The target is a LemA family protein from Bacillota, and the sequence may be a single domain of it.

Target sequence: MVVMILVAVPWGVHNSLTKLREYAEGSYYYDNTGYAIYDGIDVREATANNLITLARKYTDVNTNLVGLIDELDYNVRLSQNSYGNFEEEAQVNQAMGDAAQALYEELKKTELEETDQKYPDQLIAQMESEQDKINRSSYNDDAREFNARLEKFPVNLLRGLAGVSPLATFDYE

Starting binder, a nanobody numbered sequentially from its first residue: QVQLQESGGGLVQPGGSLRLSCAASGTDFSLDDMGWYRQAPGKERELVASILKSGLTRYAESVEGRFTISRDNVKNTLYLQMNSLKPEDTAMYYCRDYDTRSWGQGTQVTVSS

Predicted structure:
Amino acid sequence: MVVMILVAVPWGVHNSLTKLREYAEGSYYYDNTGYAIYDGIDVREATANNLITLARKYTDVNTNLVGLIDELDYNVRLSQNSYGNFEEEAQVNQAMGDAAQALYEELKKTELEETDQKYPDQLIAQMESEQDKINRSSYNDDAREFNARLEKFPVNLLRGLAGVSPLATFDYE
Amino acid sequence: QVQLQESGGGLVQPGGSLRLSCAASGTDFSLDDMGWYRQAPGKERELVASILKSGLTRYAESVEGRFTISRDNVKNTLYLQMNSLKPEDTAMYYCRDYDTRSWGQGTQVTVSS
């Protein structure tokens, strides 16, 4: 009887957690409003590349831009290569936002051509607007619900089973 | 470099069925997460269905129960079986490879009486 309980209970818990995890993973591609965090990150990467392209026009005018461009470019490339690992994707998405903000702030100190003066504000606002959509995605709630289940006794003793590790969330401030 | 080509679109009466195919070249997509999207005139492109390499599927609410995503890894082909078609399903349908960030060129589906 004890051996049967020790096998049946962990197996039943594993199956329930797997279903919750699969539901949350699906929300990354299609949440309760039809939004996909995948698409949001793709938009942020493209917007960050536009900010880089703008900033490269002015590296002769302001050499402080060079390092900031390189840092943002690095995080965009890392983001593009992080697909398949939610923890890495989420960490890099935040780092990309931070690098974009730093580049934006330096561009605001740079004397831009008249035709370019509006773009730093527009591009950073586009990145933040898309992050607001990511923050509001139901995926984040679904992931937290799953993670909370992992922390409860006796489930917390079953950590490390395949497919039951925590899910990263993509919201941040 | 992955290249994706959709086929199987066309004109169909309401209630009819179509099966879309997406053939990939340049790589074996059996290791990739894939999806179908659609875009109606004047609307944003939206997810229709996705299938992960694990076999996990997700469907837009508007098509669940009517559409089925599948793939044949031997033929390197992604499918979308569309049943009980409605006029609101009229759109250009696109295949997507999430891992390579590639889109296909699209195939038109038109549902009208």
């Amino acid at each position: 009887m004890v051996v049967m309980i020790l096998v049946a209970v962990p197996w039943g818990v594993h199956n329930s957690l797997t279903k919750l995890r699969e539901y949350a993973e699906g929300s990354y591609y299609y949440d309760n409003t039809g939004y996909a965090i995948y698409d949001g990150i793709d938009v942020r990467e493209a917007t960050a590349n536009n900010l880089i392209t703008l900033a490269r026009k002015y590296t002769d005018v302001n050499t402080n831009l060079v390092g900031l461009i390189d840092e943002l470019d690095y995080n965009v490339r890392l983001s593009q290569n992080s697909y398949g690992n939610f923890e890495e994707e989420a960490q890099v998405n935040q780092a990309m936002g931070d690098a974009a903000q730093a580049l934006y702030e330096e561009l605001k100190k740079t004397e831009l051509e008249e035709t370019d003066q509006k773009y730093p504000d527009q591009l950073i606002a586009q990145m933040e607007s898309e992050q607001d959509k990511i923050n509001r995605s139901s995926y984040n709630d679904d992931a937290r619900e799953f993670n909370a289940r992992l922390e409860k006794f006796p489930v917390n003793l079953l950590r490390g089973l395949a497919g039951v590790s925590p899910l990263a969330t993509f919201d941040y401030e | 470099q992955v290249q994706l080509q959709e086929s199987g679109g066309g004109l169909v009466q309401p209630g009819g069925s179509l099966r879309l195919s997406c053939a990939a070249s340049g790589t074996d997509f059996s290791l990739d997460d894939m999806g179908w999207y659609r875009q109606a005139p004047g609307k944003e492109r939206e997810l229709v269905a996705s299938i992960l390499k694990s076999g996990l599927t997700r469907y837009a609410e508007s098509v669940e129960g009517r559409f089925t995503i599948s793939r044949d890894n031997v033929k390197n082909t992604l499918y979308l079986q569309m049943n009980s078609l409605k006029p609101e399903d009229t759109a250009m349908y696109y295949c997507r490879d999430y891992d390579t960030r590639s889109w296909g060129q699209g195939t038109q589906v038109t549902v009208s009486s």

Structures and outcomes alike are computed, not measured: every effect reported here rests on how a structure prediction model scores the interface.

Trial 1 is Y59L, an edit in CDR2 of the binder. Y59 sits at the edge of the interface, where it makes only slight contact with the target's Y30. Per the run, Y59L appears to be neutral for predicted binding, so the starting design stays the incumbent. L59 makes the same slight contact with Y30. The likely reason is that a side chain this marginal to the interface has little to lose or gain when its aromatic ring is swapped for a smaller aliphatic group.

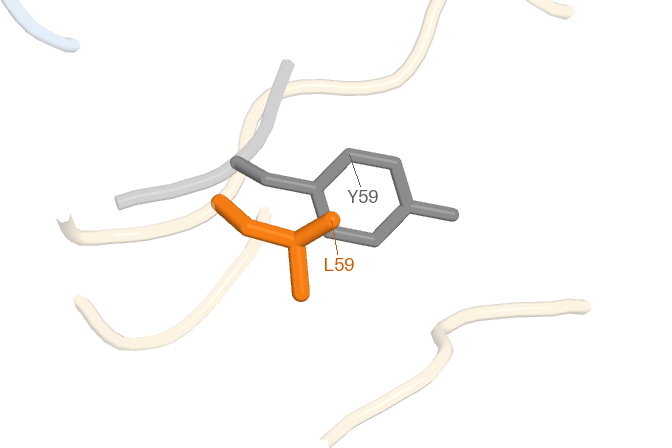
Close-up of Y59L, with the old side chain in gray and the new one in orange; no target residue is close enough to be drawn. Throughout, dashed lines are the polar contacts of just the one model drawn; only those that persist from model to model count as bonds in the text.

Trial 2 is D97E, in CDR3. D97 grazes the target's Y38 and makes no stronger contact. The D97E variant is scored against the incumbent, and its predicted binding is judged better, by a plain margin. It becomes the new incumbent, and E97 is carried forward. The contacts don't explain the gain. E97 grazes Y38 just as D97 does, and the model loses some contacts elsewhere: the binder's D33 no longer hydrogen-bonds to the target's Y29, and the binder's R101 gives up its hydrogen bond to the backbone of S79 and its packing against Q80. The edit keeps the negative charge and adds a little length, but nothing in the modelled contacts shows why that should help.

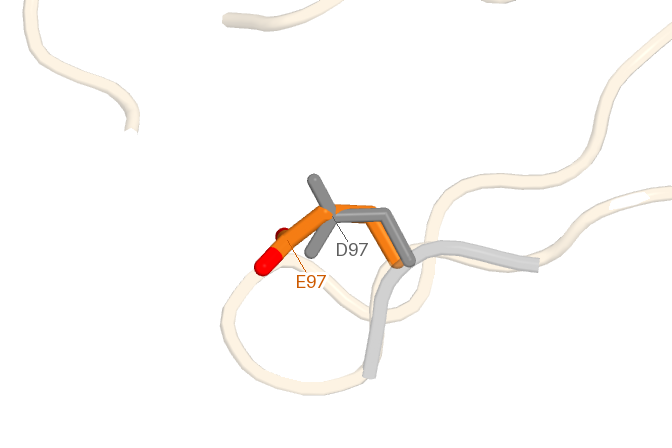
Close-up of D97E; no target residue is close enough to be drawn.

Trial 3 is Y98K, also in CDR3. In the incumbent, Y98 packs against three target tyrosines, Y29, Y38 and Y83, while its backbone hydrogen-bonds to Y38. Y98K weakens predicted binding, and by a large margin, so the incumbent stays. The model no longer places the binder on this site with any certainty, which leaves no contacts to read for K98. A probable reason is that lysine brings a flexible, charged chain to a spot where an aromatic ring had been packed among other aromatic rings.

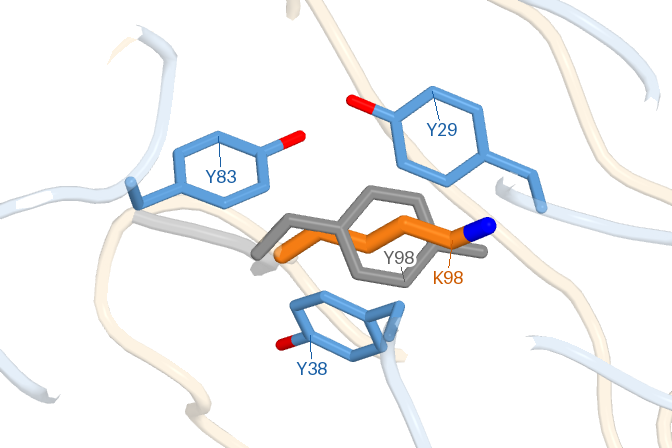
Close-up of Y98K, with the target's Y29, Y38 and Y83.

Trial 4 is Y98V, at the same position and against the same incumbent. The residue being replaced is still the tyrosine that packs against Y29, Y38 and Y83 of the target. Here's my read on Y98V: probably a large loss in predicted affinity, and the incumbent stays. Once more the model settles on no reliable placement. Valine is uncharged and hydrophobic, so charge can't be the problem here. More likely it is too small, and lacks the aromatic face, to fill the space among the three tyrosines.

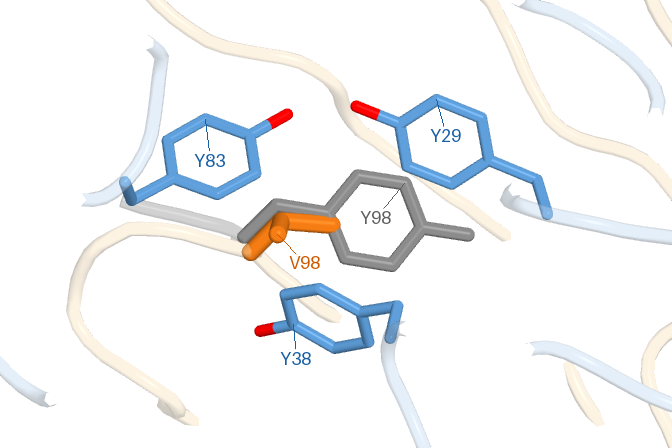
Close-up of Y98V, with the variant laid onto the earlier design's pose and the target's Y29, Y38 and Y83 drawn.

Trial 5 is D33E, in CDR1. D33 hydrogen-bonds to the target's Y83 and packs against it. If D33E goes ahead, the incumbent is predicted to be the better binder of the target, by a plain margin, so D33 is kept. E33 still hydrogen-bonds to Y83 but no longer packs against it. There are gains elsewhere, since the binder's S54 picks up a hydrogen bond to E22 and R101 packs against Q80 again, yet they don't make up the difference. The charge is unchanged, so the extra length of glutamate is the likely culprit, costing the snug fit against Y83.

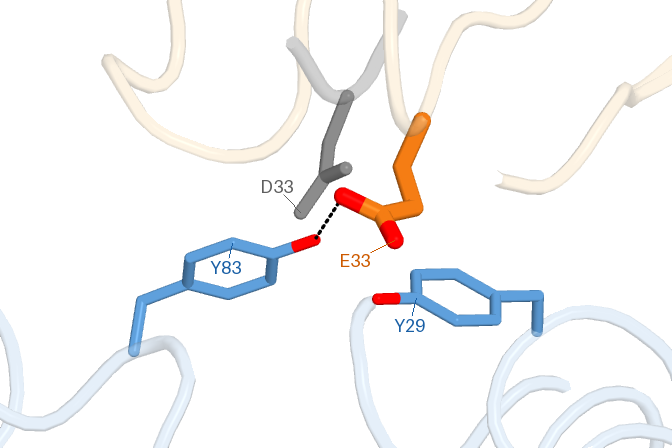
Close-up of D33E, with the target's Y29 and Y83.

Trial 6 is D99L, in CDR3. D99 packs against the target's Y83. Per the run, D99L appears to compromise predicted binding severely, and the incumbent stays. The contacts don't account for a drop of this size, because L99 still packs against Y83. What changes is the character of the side chain, from small and acidic to bulkier and greasy, and the model doesn't show which of those differences matters.

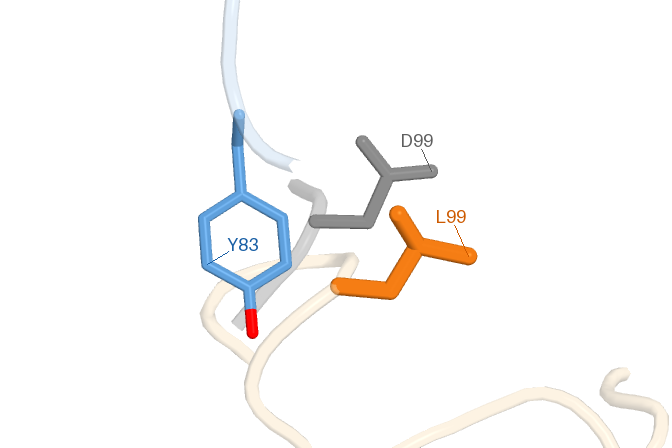
Close-up of D99L, with the target's Y83.

Trial 7 is R96Y, in CDR3. R96 packs against the target's Y38 and forms salt bridges with D39 and D42, two acidic residues on a helix. The R96Y variant is scored against the incumbent, and its predicted binding is judged far worse. The incumbent stays, and the model finds no dependable placement for the variant. Tyrosine could in principle still stack on Y38, but it carries no positive charge, so the probable cost is the loss of the salt bridges to the acidic helix.

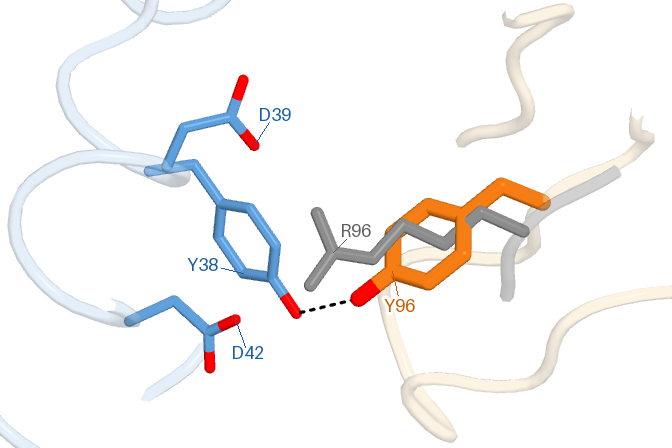
Close-up of R96Y, with the target's Y38, D39 and D42.

Trial 8 is Y98S, which returns to the CDR3 tyrosine packed against Y29, Y38 and Y83 of the target. Y98S weakens predicted binding by a large margin, and the incumbent stays. The model offers no trustworthy pose. Serine is small and polar, and it probably leaves empty the space that the aromatic ring fills.

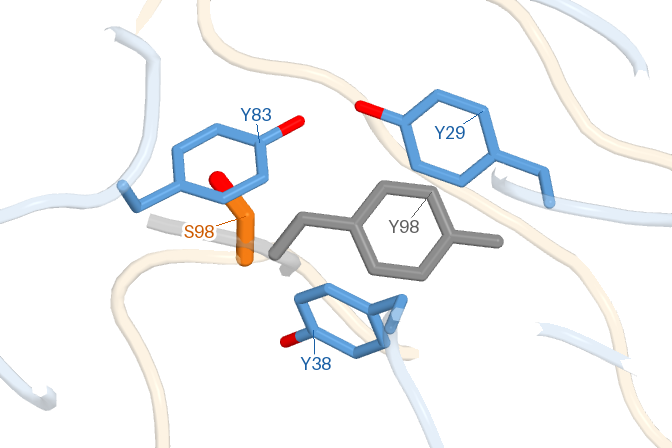
Close-up of Y98S, with the variant laid onto the earlier design's pose and the target's Y29, Y38 and Y83 drawn.

Trial 9 is Y98F, at that same position. Phenylalanine keeps the aromatic ring and removes only the hydroxyl group. Here's my read on Y98F: probably a loss in predicted affinity, plain but not drastic, so the incumbent stays. F98 packs against Y29, Y38 and Y83 as the tyrosine does, and its backbone keeps the hydrogen bond to Y38. The binder's framework residue Y37 even gains a hydrogen bond to D39. The listed contacts therefore don't explain the loss. Since the hydroxyl is all that the edit removes, its polarity probably has some value here.

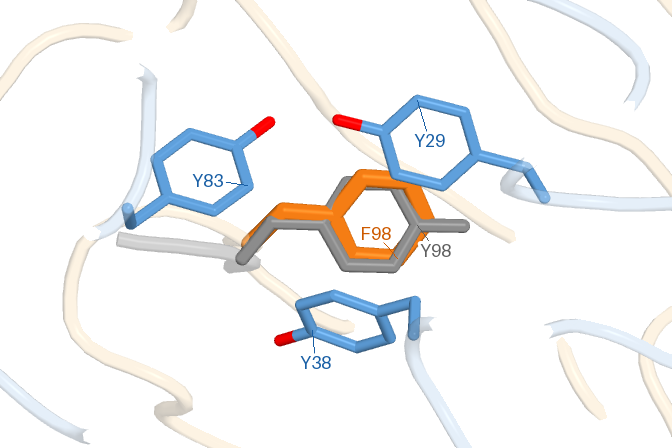
Close-up of Y98F, with the target's Y29, Y38 and Y83.

Trial 10 is R58I, in CDR2. The side chain of R58 hydrogen-bonds to the backbone of the target's Y23 and Y30, and it packs against G26 and Y30. If R58I goes ahead, the incumbent is predicted to be outperformed as a binder of the target, and by a large margin. I58 is carried forward alongside E97. The hydrogen bonds are gone, and I58 packs against G26 and Y29 instead. Y37 of the binder also gains a hydrogen bond to D39. A likely reason is that this patch, lined with glycine and tyrosine, suits a compact hydrophobic side chain better than a long charged one, even one that was making hydrogen bonds.

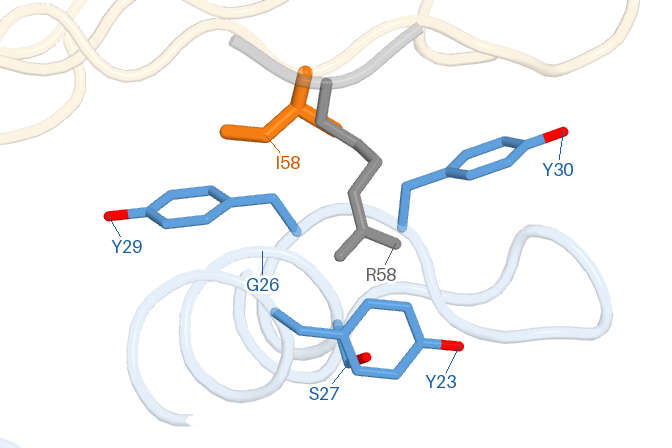
Close-up of R58I, with the target's Y23, G26, S27, Y29 and Y30.

Trial 11 is D99G, in CDR3. In the incumbent, D99 makes only slight contact with the target's Q80 and Y83. Per the run, D99G appears to boost predicted binding by a plain margin, and G99 joins E97 and I58 in the new incumbent. G99 has the same slight contacts, while the binder's D33 regains a hydrogen bond to the target's Y29. Losing the acidic charge can't be the whole story, because D99L loses it too and is predicted to do far worse. One reading that fits both results is that the position favors very little side chain, though the two edits were tried on different incumbents.

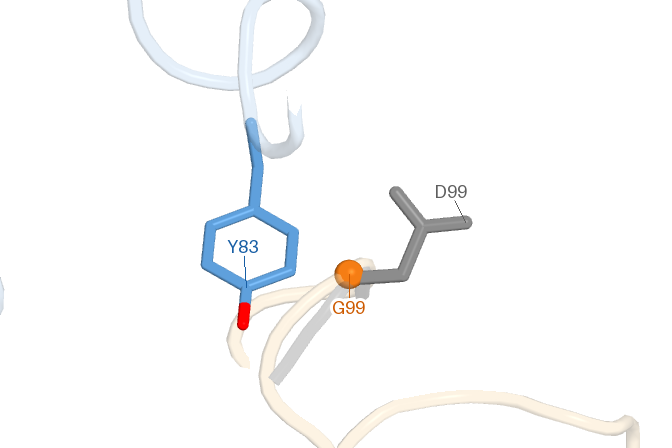
Close-up of D99G, with the target's Y83.

Trial 12 is R96N, in CDR3. In this incumbent, R96 packs against the target's Y38 and forms a salt bridge with D42. The R96N variant is scored against the incumbent, and its predicted binding is judged far worse, so R96 is kept. The model gives no reliable placement. Asparagine is polar but uncharged and shorter, so it probably can't replace the arginine's attraction to the acidic helix. The same reasoning covers R96Y.

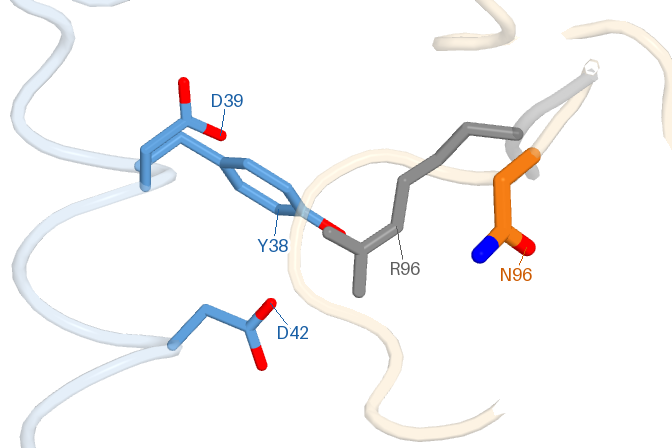
Close-up of R96N, with the variant laid onto the earlier design's pose and the target's Y38, D39 and D42 drawn.

Trial 13 is Y98T. In the current incumbent, Y98 still packs against the target's Y29, Y38 and Y83, with its backbone hydrogen-bonded to Y38. Y98T weakens predicted binding by a large margin, and the incumbent stays. No pose can be relied on. Threonine retains a hydroxyl but has no ring, which suggests that a hydroxyl alone is not enough.

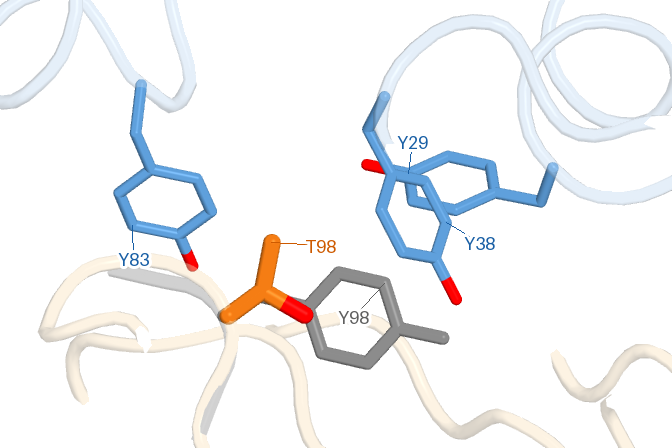
Close-up of Y98T, with the target's Y29, Y38 and Y83.

Trial 14 is Y98Q, replacing the same tyrosine and putting the same contacts at stake. Here's my read on Y98Q: probably a large loss in predicted affinity, and the incumbent stays. The model is again unsure where the binder sits. Glutamine is longer than threonine and can hydrogen-bond, but it is not aromatic, and that is probably what it lacks among three tyrosines.

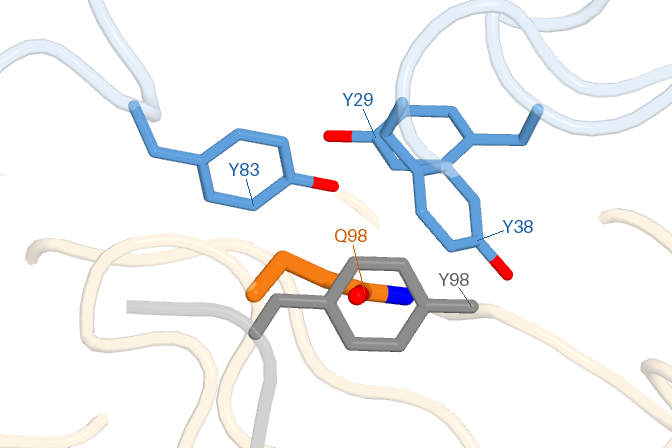
Close-up of Y98Q, with the target's Y29, Y38 and Y83.

Trial 15 is Y98D, at the same site in CDR3. If Y98D goes ahead, the incumbent is predicted to be by far the better binder of the target, so Y98 is kept. The variant has no credible modelled placement. Aspartate loses the ring and adds a negative charge close to the target's acidic D39 and D42, and both changes probably count against it.

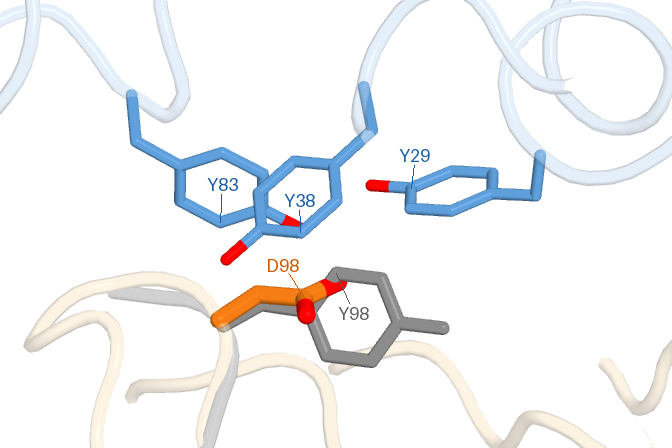
Close-up of Y98D, with the variant laid onto the earlier design's pose and the target's Y29, Y38 and Y83 drawn.

The overall best is the incumbent from trial 11, which carries D97E/R58I/D99G and is predicted to bind far better than the starting design: QVQLQESGGGLVQPGGSLRLSCAASGTDFSLDDMGWYRQAPGKERELVASILKSGLTIYAESVEGRFTISRDNVKNTLYLQMNSLKPEDTAMYYCREYGTRSWGQGTQVTVSS

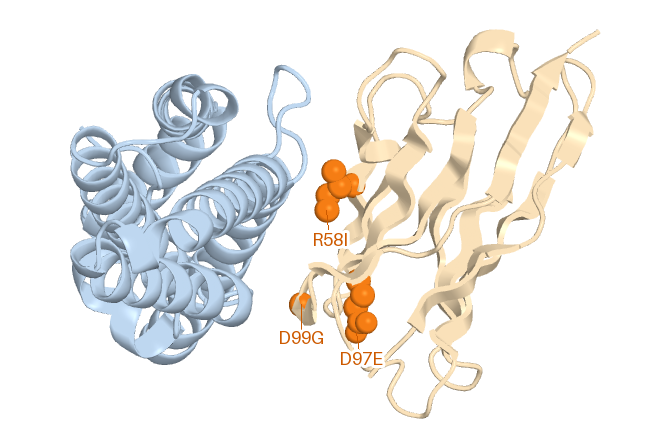
The whole final complex, with the target in pale blue, the binder in pale orange, and the side chains that differ from the start shown as orange spheres.

The predictions favor a binder that puts an aromatic side chain among the target's Y29, Y38 and Y83. Position 98 does this, and tyrosine is the best residue tried there. Phenylalanine keeps the packing at some cost, while small, aliphatic, polar and charged replacements are all predicted to be far worse. Beside it, position 96 needs a positive charge facing the acidic helix around D39 and D42, since neither a neutral aromatic nor a neutral polar residue substitutes for arginine.

At position 58, near G26, Y29 and Y30, the predictions favor a compact hydrophobic side chain over arginine, although isoleucine is the only replacement tried. Position 33 is best left as aspartate, which meets Y83 and, in the final design, Y29; the longer glutamate is predicted to be worse. Position 99 favors glycine and disfavors leucine, so bulk is best avoided there, with the caution that the contacts explain neither result well. Glutamate at position 97 is favored for reasons the contacts don't show. Position 59 matters little, at least for a change to leucine, so it is a poor place to look for gains.